Tuning a nanobody against a LexA family regulator

The target is a LexA family transcriptional regulator from Paracoccaceae: MKIDIKSALEKRNMSQQQLADAIDVGKGYLSEIVNGKKKPSFDVLVRILEALDADISEIATTRPPIAVPGYAGAGDEVSLVDDYTKGNGMYKIQCPPQISPKGIVAVEIRGDSMEPAYSSGDIVLFSRDTHDGVPTEAIGRKVIAETSDGMIWLKYMKEGTEAGTFSLLSLNPTGRNLHNVHLKWAAPVRFHIPKDLVNKQ

The starting binder is a nanobody, numbered sequentially along its chain: QVQLVESGGGLVQAGGSLRLSCAASGSTSSIYRMGWYRQAPGKQRDFLAVIISSGGTNYADSVKGRFTISRDNAKNTAYLQMNSLKVEDTAVYYCAADDGNRRFHWYWGQGTQVTVSS

Co-folded model of the target and the binder:
């Protein structure tokens, strides 16, 4: 659980010094709490809430779960099966602590068409970033990418042999490759969660 | 939000044709991609065809040459012309659409039944 005191102070037009005085602590100690360098004792937390006239739910933050709106199956095509705009997906999972849940898309792997790279039930995470283009850091990586015909793929990406093109290679060695295609966008896979480590919420 | 309504399903003999329509309503100004999927009982939902706002298309291998996707951007309507229908084409057919500005914000229709008899 992460504590966000800064927003509560801003809403009340209150300085850290004013809060420190109200709860009878040193400004340096409070500054460390506000900046996440120290956790307050329970007693100090209660005094903070009382001085701000705030509920714990206003300043305590929890990591929201991430929705799994779709899957990758036969042919490495990415398919959506639910309306992601409602935030529900097929189900929700705990977001890994290393990954900010904001702007993350999760896709479930179904079937064995991506063996040995991914197994059925695994989850891959990537950024939803809506900017067009192919970032340099995506070259040579596993990516989610949209080809100019509107298909979305989960593939290994390399530069193509013609300027401005890319090759999308199957994660399964016997699968279909796409050579010298134009991409609207590509996003590298940022995280892979094996099935047995997935925490469904 | 966008609502999708499929029409044109029904019973047809093998070798026959059907044309499916998918009309989008609501906040439709940003629809980028429209597509068709199908699901037979006990099977996974299968991709069939996709069309983007510029007219680019792609098809699943299983229907290439038999099915044609098209769209009328002014009406926000996509069409699937299905020719040389086979018994194995029997399924519920679903329309899907998304907003090109927000990746993976897909909308689905309720589906329309297509039954191909021998």
């Amino acid at each position: 659980m992460k504590i966000d005191i800064k927003s509560a102070l801003e809403k009340r037009n209150m300085s850290q010094q004013q809060l420190a005085d109200a709860i009878d602590v040193g400004k340096g100690y409070l500054s460390e709490i506000v900046n996440g360098k120290k956790k307050p004792s329970f007693d100090v937390l209660v005094r903070i809430l009382e001085a701000l006239d705030a509920d714990i739910s206003e300043i305590a933050t929890t990591r929201p779960p991430i929705a799994v709106p779709g899957y990758a199956g036969a042919g490495d095509e990415v398919s959506l099966v639910d309306d992601y705009t409602k935030g529900n997906g097929m189900y929700k999972i705990q977001c890994p602590p290393q990954i900010s849940p904001k702007g993350i898309v999760a896709v479930e792997i179904r079937g064995d068409s991506m063996e040995p790279a991914y197994s059925s039930g695994d989850i891959v995470l990537f950024s939803r970033d809506t900017h067009d283009g192919v970032p340099t850091e995506a070259i040579g990586r596993k990516v989610i990418a949209e080809t100019s015909d509107g298909m979305i793929w989960l593939k290994y990406m390399k530069e193509g042999t013609e300027a401005g093109t890319f090759s999308l290679l199957s994660l399964n060695p016997t699968g279909r490759n796409l050579h010298n295609v134009h991409l609207k966008w590509a996003a590298p896979v940022r995280f892979h969660i094996p099935k047995d480590l997935v925490n469904k919420q | 939000q966008v609502q999708l309504v499929e029409s044109g399903g029904g019973l047809v003999q093998a070798g026959g044709s059907l044309r499916l329509s998918c009309a989008a309503s609501g906040s439709t100004s940003s629809i980028y991609r429209m597509g068709w999927y199908r699901q037979a009982p006990g099977k996974q939902r299968d991709f069939l065809a996709v069309i983007i706002s510029s007219g680019g298309t792609n098809y699943a291998d299983s229907v290439k040459g038999r099915f044609t996707i098209s769209r009328d951007n002014a009406k926000n309507t996509a069409y699937l012309q299905m020719n040389s229908l086979k018994v194995e084409d029997t399924a519920v057919y679903y329309c899907a659409a998304d907003d090109g500005n927000r990746r993976f914000h897909w909308y689905w229709g309720q589906g329309t039944q297509v039954t191909v008899s021998s």

On the target, the site combines greasy strand residues (L80, V105, I152, W185) with a more polar patch around E146, D149 and K184. The nanobody meets the first mainly with CDR3 and the second with CDR1 and CDR2. All structures and outcomes here are computed rather than measured. Each candidate is built on and compared with the baseline, the best design so far.

1. What does R33→I + G56→N + F104→W do? In CDR1, R33 forms a salt bridge with the target's E146, while G56 in CDR2 grazes its D149. F104 in CDR3 nestles among the target's L80, V105, F126, I152 and W185. The candidate ranks far lower, with no reliable pose. Lost charge pairing or an oversized ring could be responsible.

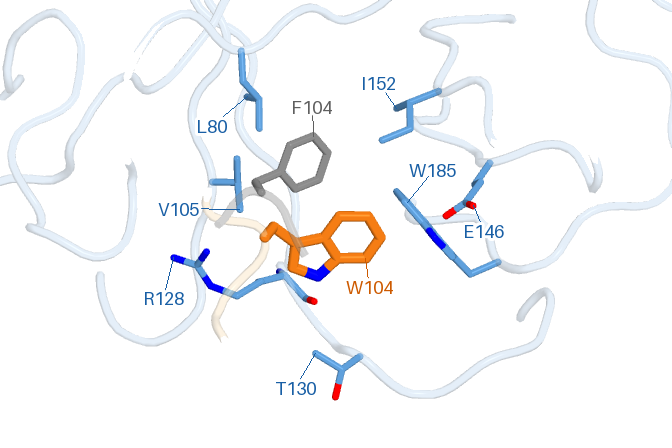
F104→W overlaid on the baseline pose near the target's L80, V105 and W185, with the old side chain gray, the new one orange and target residues blue. Here and below, any dashes link polar atoms that lie close in one sampled model; the description keeps to bonds found in a majority of the models.

2. How about R33→N + T57→Q + F104→L? This changes the same salt bridge and ring, plus a CDR2 residue that brushes the target's D149. Predicted binding is much weaker, and the placement is uncertain. Both candidates so far remove R33's charge, which is suggestive, but neither isolates it.

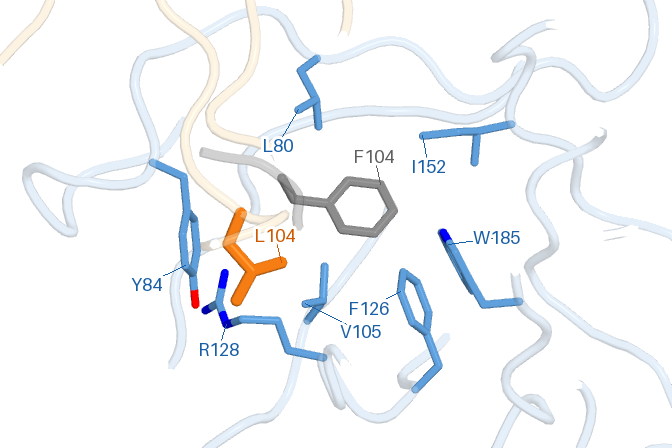
F104→L overlaid on the baseline pose by the target's L80, F126 and I152.

3. What happens with Y32→R alone? This CDR1 tyrosine hydrogen-bonds to the target's E146 and lies against its K184. The swap underperforms badly in silico, leaving no dependable pose. Arginine could pair with the glutamate, but the neighboring lysine may repel it.

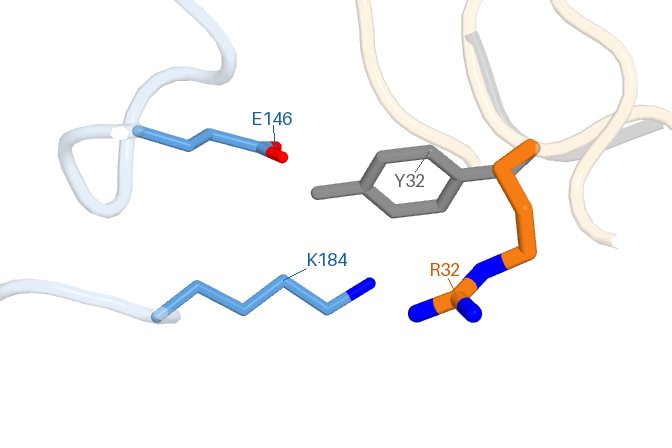
Y32→R overlaid on the baseline pose beside the target's E146 and K184.

4. Where does I52→H + R103→H + F104→Y land? I52 in CDR2 rests on the target's D149, R103 in CDR3 hydrogen-bonds to the target backbone at R128, D129 and H131, and F104 fills the greasy pocket. It lands far below the baseline, without a settled pose. Burying tyrosine's hydroxyl could be costly, though any of the three may be at fault.

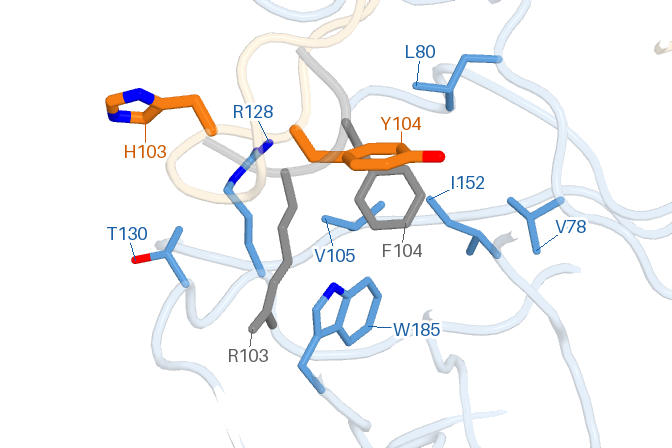
F104→Y and R103→H overlaid on the baseline pose near the target's L80, R128, T130 and W185.

5. What comes of I52→A + F104→L + Y107→R? The first two shrink side chains touching the target's D149 and its pocket, while Y107 in CDR3 has no lasting contact. The candidate ranks much lower. With no trustworthy pose, contacts cannot say why.

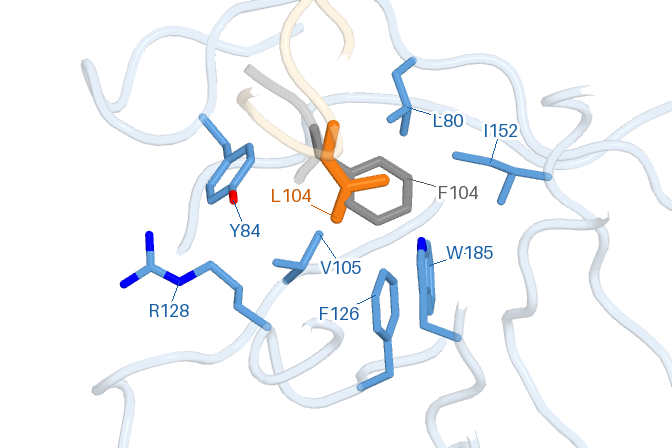
F104→L among the target's L80, V105, F126 and W185.

6. And I52→T + G100→R + R103→P? I52 leans on the target's D149, G100 in CDR3 skims its K184, and R103 bonds to its backbone. Predicted binding is far weaker, and no clear pose emerges. Trading a flexible glycine for a positive charge near K184 is one possible cause.

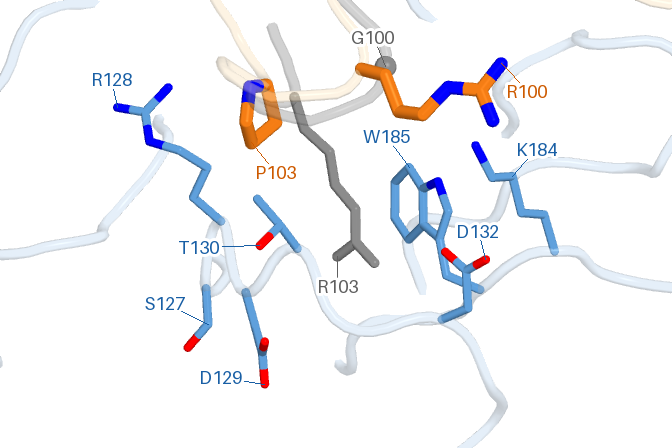
R103→P and G100→R overlaid on the baseline pose near the target's R128, T130, K184 and W185.

7. What does F104→L do by itself? The ring it replaces touches five hydrophobic target residues. The candidate ranks about level, so the baseline stays. Leucine keeps the target's L80, F126, I152 and W185 and gives up V105, apparently filling enough of the pocket. This swap alone therefore does not explain candidates 2 and 5.

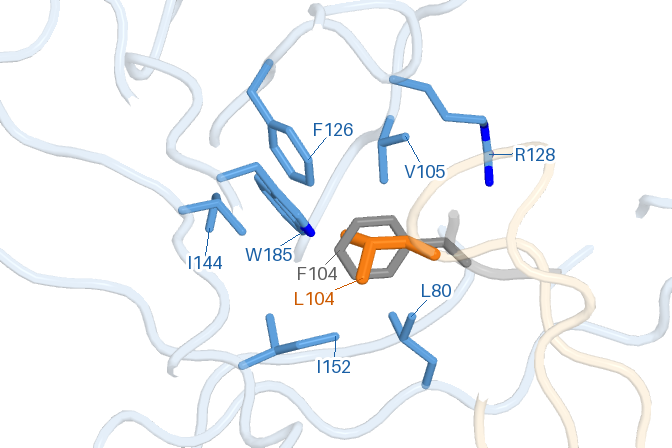
F104→L with the target's L80, F126, I152 and W185.

8. How does T57→A + N58→G + R102→Y fare? T57 brushes the target's D149, N58 hydrogen-bonds to it and packs against M151, and R102 in CDR3 has no regular partner. The trio outperforms in silico and becomes the baseline. G58 now makes a backbone-to-backbone hydrogen bond with D149, while A57 still grazes it and Y102 makes no stable contact. Losing the side chain at 58 may let the backbones approach, though the swaps share credit for now.

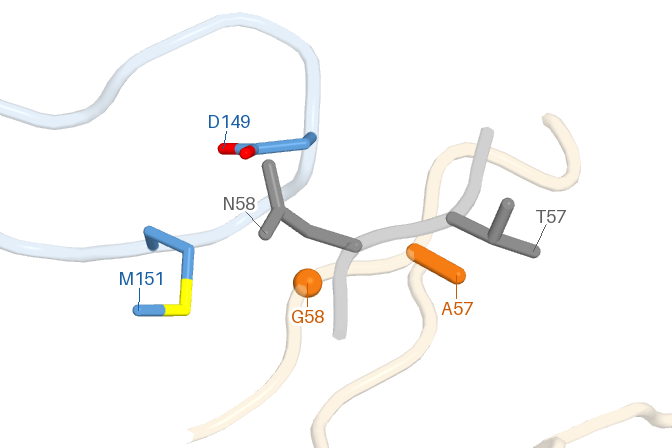
N58→G and T57→A beside the target's D149 and M151.

9. What about G58→T + F104→W + Y107→W? G58 holds that backbone bond, F104 occupies the pocket, and Y107 now just reaches the target's T85. The candidate ranks far lower and has no credible pose. All three swaps add bulk, so crowding is plausible.

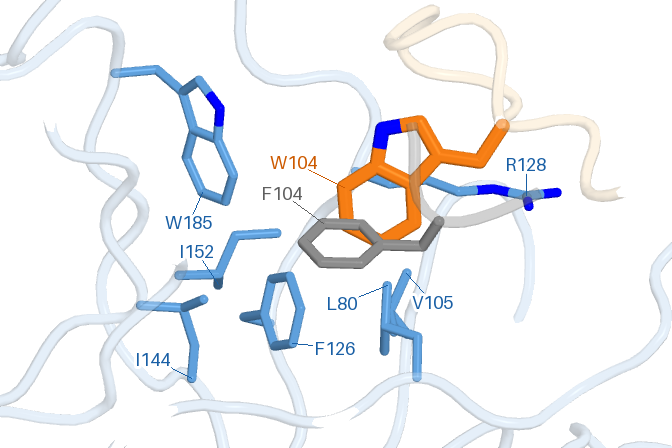
F104→W overlaid on the baseline pose among the target's L80, F126, I152 and W185.

10. How does Y32→R behave on this baseline? Here the tyrosine packs against and hydrogen-bonds to both the target's E146 and K184. Predicted binding is again much weaker. R32 forms a salt bridge with E146, but the binder's R33 loses its own, and the new charge sits close to K184. It seems merely to take over a pairing while adding repulsion.

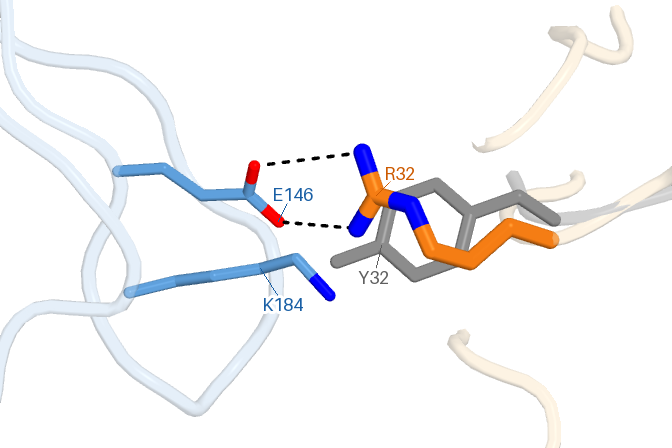
Y32→R next to the target's E146 and K184.

11. What does R103→P do alone? In this baseline, the arginine rests against the target's W185. The ranking is essentially unchanged, and the swap is not kept. Proline settles against the target's R128, as does the binder's F104, and framework R45 gains a backbone hydrogen bond to the target's R110. These contacts may offset the one lost.

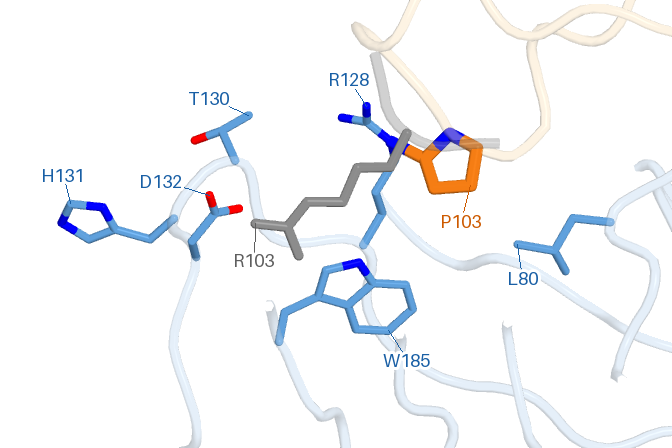
R103→P near the target's R128, T130 and W185.

12. How does G58→S compare? The glycine bonds backbone to backbone with the target's D149. Serine underperforms in silico. It hydrogen-bonds to D149 and touches the target's M151, but the bond between backbones is gone, suggesting that even a small side chain interferes.

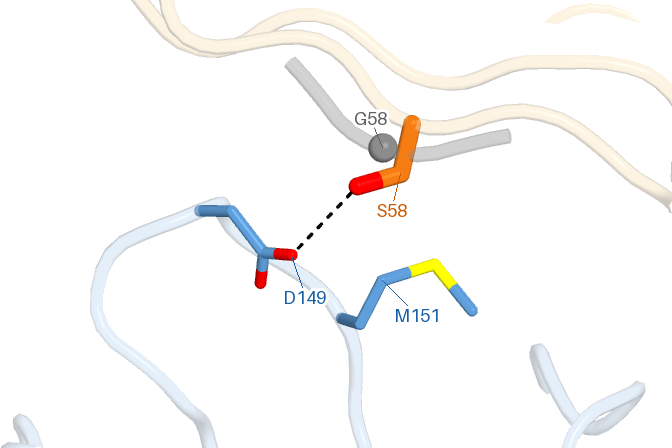
G58→S beside the target's D149 and M151.

13. And G58→N? This puts the original residue back where glycine meets the target's D149 backbone. It ranks lower. Asparagine makes the same contacts as serine, and new ones elsewhere, including binder R103 to target T130, do not compensate. This reversal shows that glycine contributes to the gain in candidate 8, probably through its backbone bond.

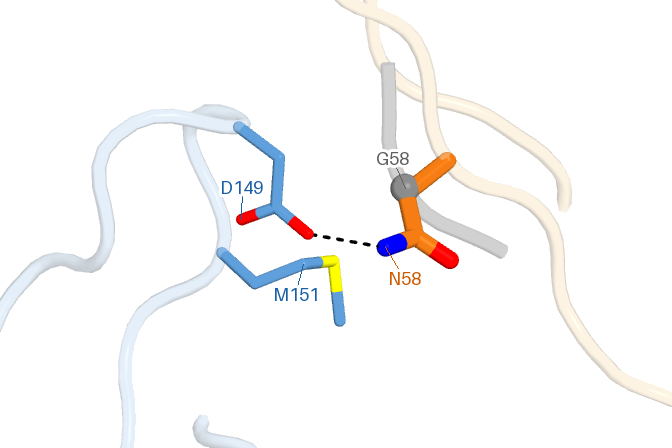
G58→N with the target's D149 and M151.

14. What follows from I52→M? The isoleucine now lightly touches the target's E146, S148 and G150. Predicted binding is far weaker, with no convincing pose. The longer methionine may not fit so close to this turn of the target.

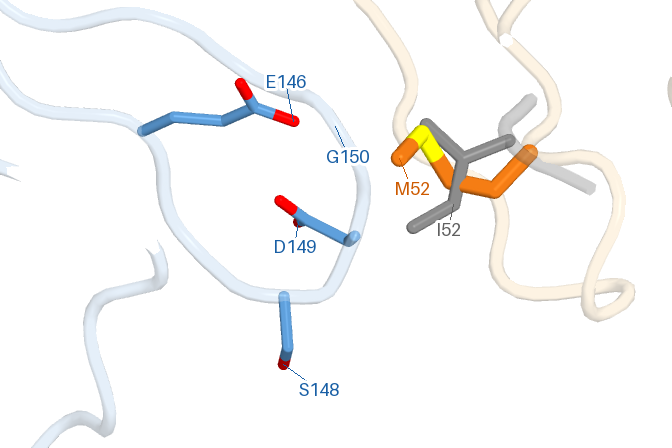
I52→M overlaid on the baseline pose near the target's E146, S148, D149 and G150.

15. What does S30→G + H105→F + W106→S bring? S30 in CDR1 has no lasting contact. In CDR3, H105 lies against the target's Y84, and W106 packs against its L80 and shares a backbone bond with Y84. The candidate ranks higher and becomes the baseline. The pose shifts: F105 forms backbone-to-backbone hydrogen bonds with the target's L80 and D82, S106 makes only glancing contacts, and G30 stays clear. Framework Y37 gains a hydrogen bond to the target's S79, and F104 reaches its R128. Removing tryptophan may let CDR3 lie along the target strand, but no swap is tested separately.

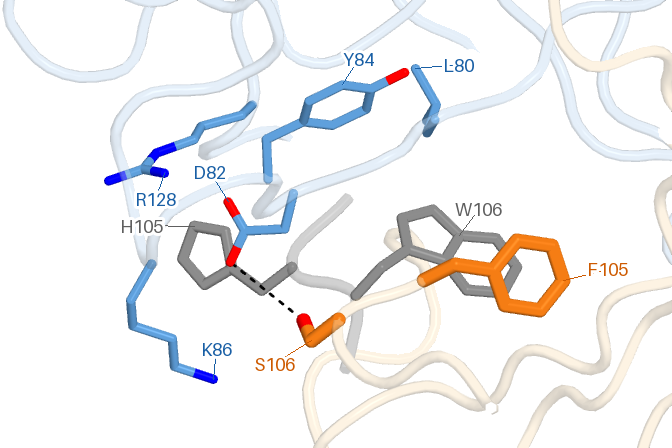
W106→S and H105→F near the target's L80, D82, Y84 and K86.

16. How does F104→L fare in the shifted pose? The ring now contacts the target's L80, D82, V105 and R128. This time leucine underperforms in silico. It keeps only L80, and the binder's R33, Y37 and F47 lose contacts with the target's I152, S79 and E77, respectively. Leucine sufficed in the earlier pose, but this one appears to need the ring's reach.

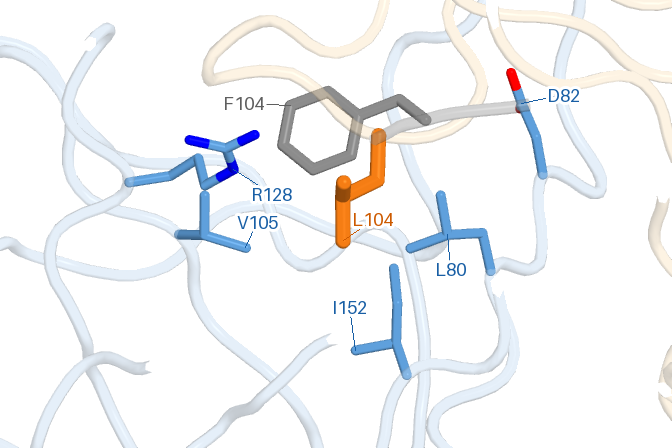
F104→L among the target's L80, D82, V105 and R128.

17. What does I52→V do? Isoleucine here presses against the target's G150. Predicted binding is stronger, and the swap is kept. Valine only skims the target's S148, D149 and G150, while the Y32 bond to target E146 and the G58 backbone bond to target D149 disappear. The contacts do not explain the gain. Relief of crowding would fit the methionine result, though the small alanine and threonine fared poorly in combination with other swaps.

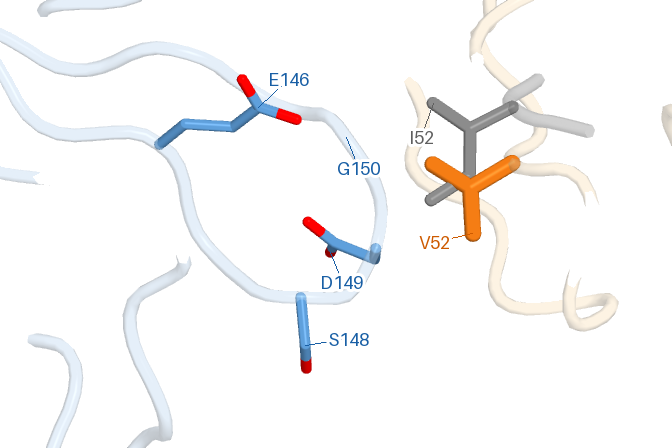
I52→V beside the target's E146, S148, D149 and G150.

Candidate 17 is the best overall, ranking far above the start with a confidently predicted interface. It carries S30→G + I52→V + T57→A + N58→G + R102→Y + H105→F + W106→S: QVQLVESGGGLVQAGGSLRLSCAASGSTSGIYRMGWYRQAPGKQRDFLAVIVSSGGAGYADSVKGRFTISRDNAKNTAYLQMNSLKVEDTAVYYCAADDGNYRFFSYWGQGTQVTVSS

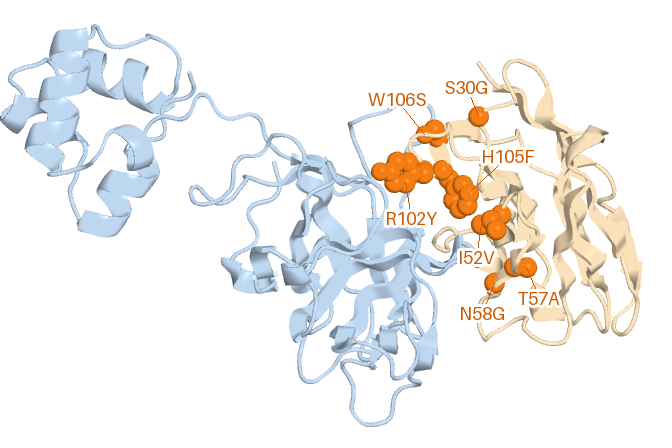
The final complex, with the target pale blue, the binder pale orange and side chains that differ from the start as orange spheres.

So what does this target want? The predictions favor a CDR3 that holds the region around the target's L80 in two ways: phenylalanine at 104 packs against P69, L80, V81, V105 and R128, while the backbone at 105 bonds to L80 and D82. That arrangement comes with F105 and a small S106, tested only together. Position 103 seems more forgiving, having tolerated proline on an earlier baseline.

On the polar side, the predictions favor tyrosine at 32 against the target's K184, compact valine at 52, and glycine at 58, although glycine's backbone bond is absent from the final model. R33 bonds to the target's G150 backbone and is worth keeping, though it was never changed alone. The framework adds support, with Y37, Q44 and R45 bonding to the target's S79, R110 and Y71, and F47 and V50 packing against its M151.

The swaps to avoid, by these predictions, are arginine at 32, methionine at 52, serine or asparagine at 58, and leucine at 104 in the final pose. Tryptophan and tyrosine at 104 remain suspect, having appeared only in combinations that rank far lower.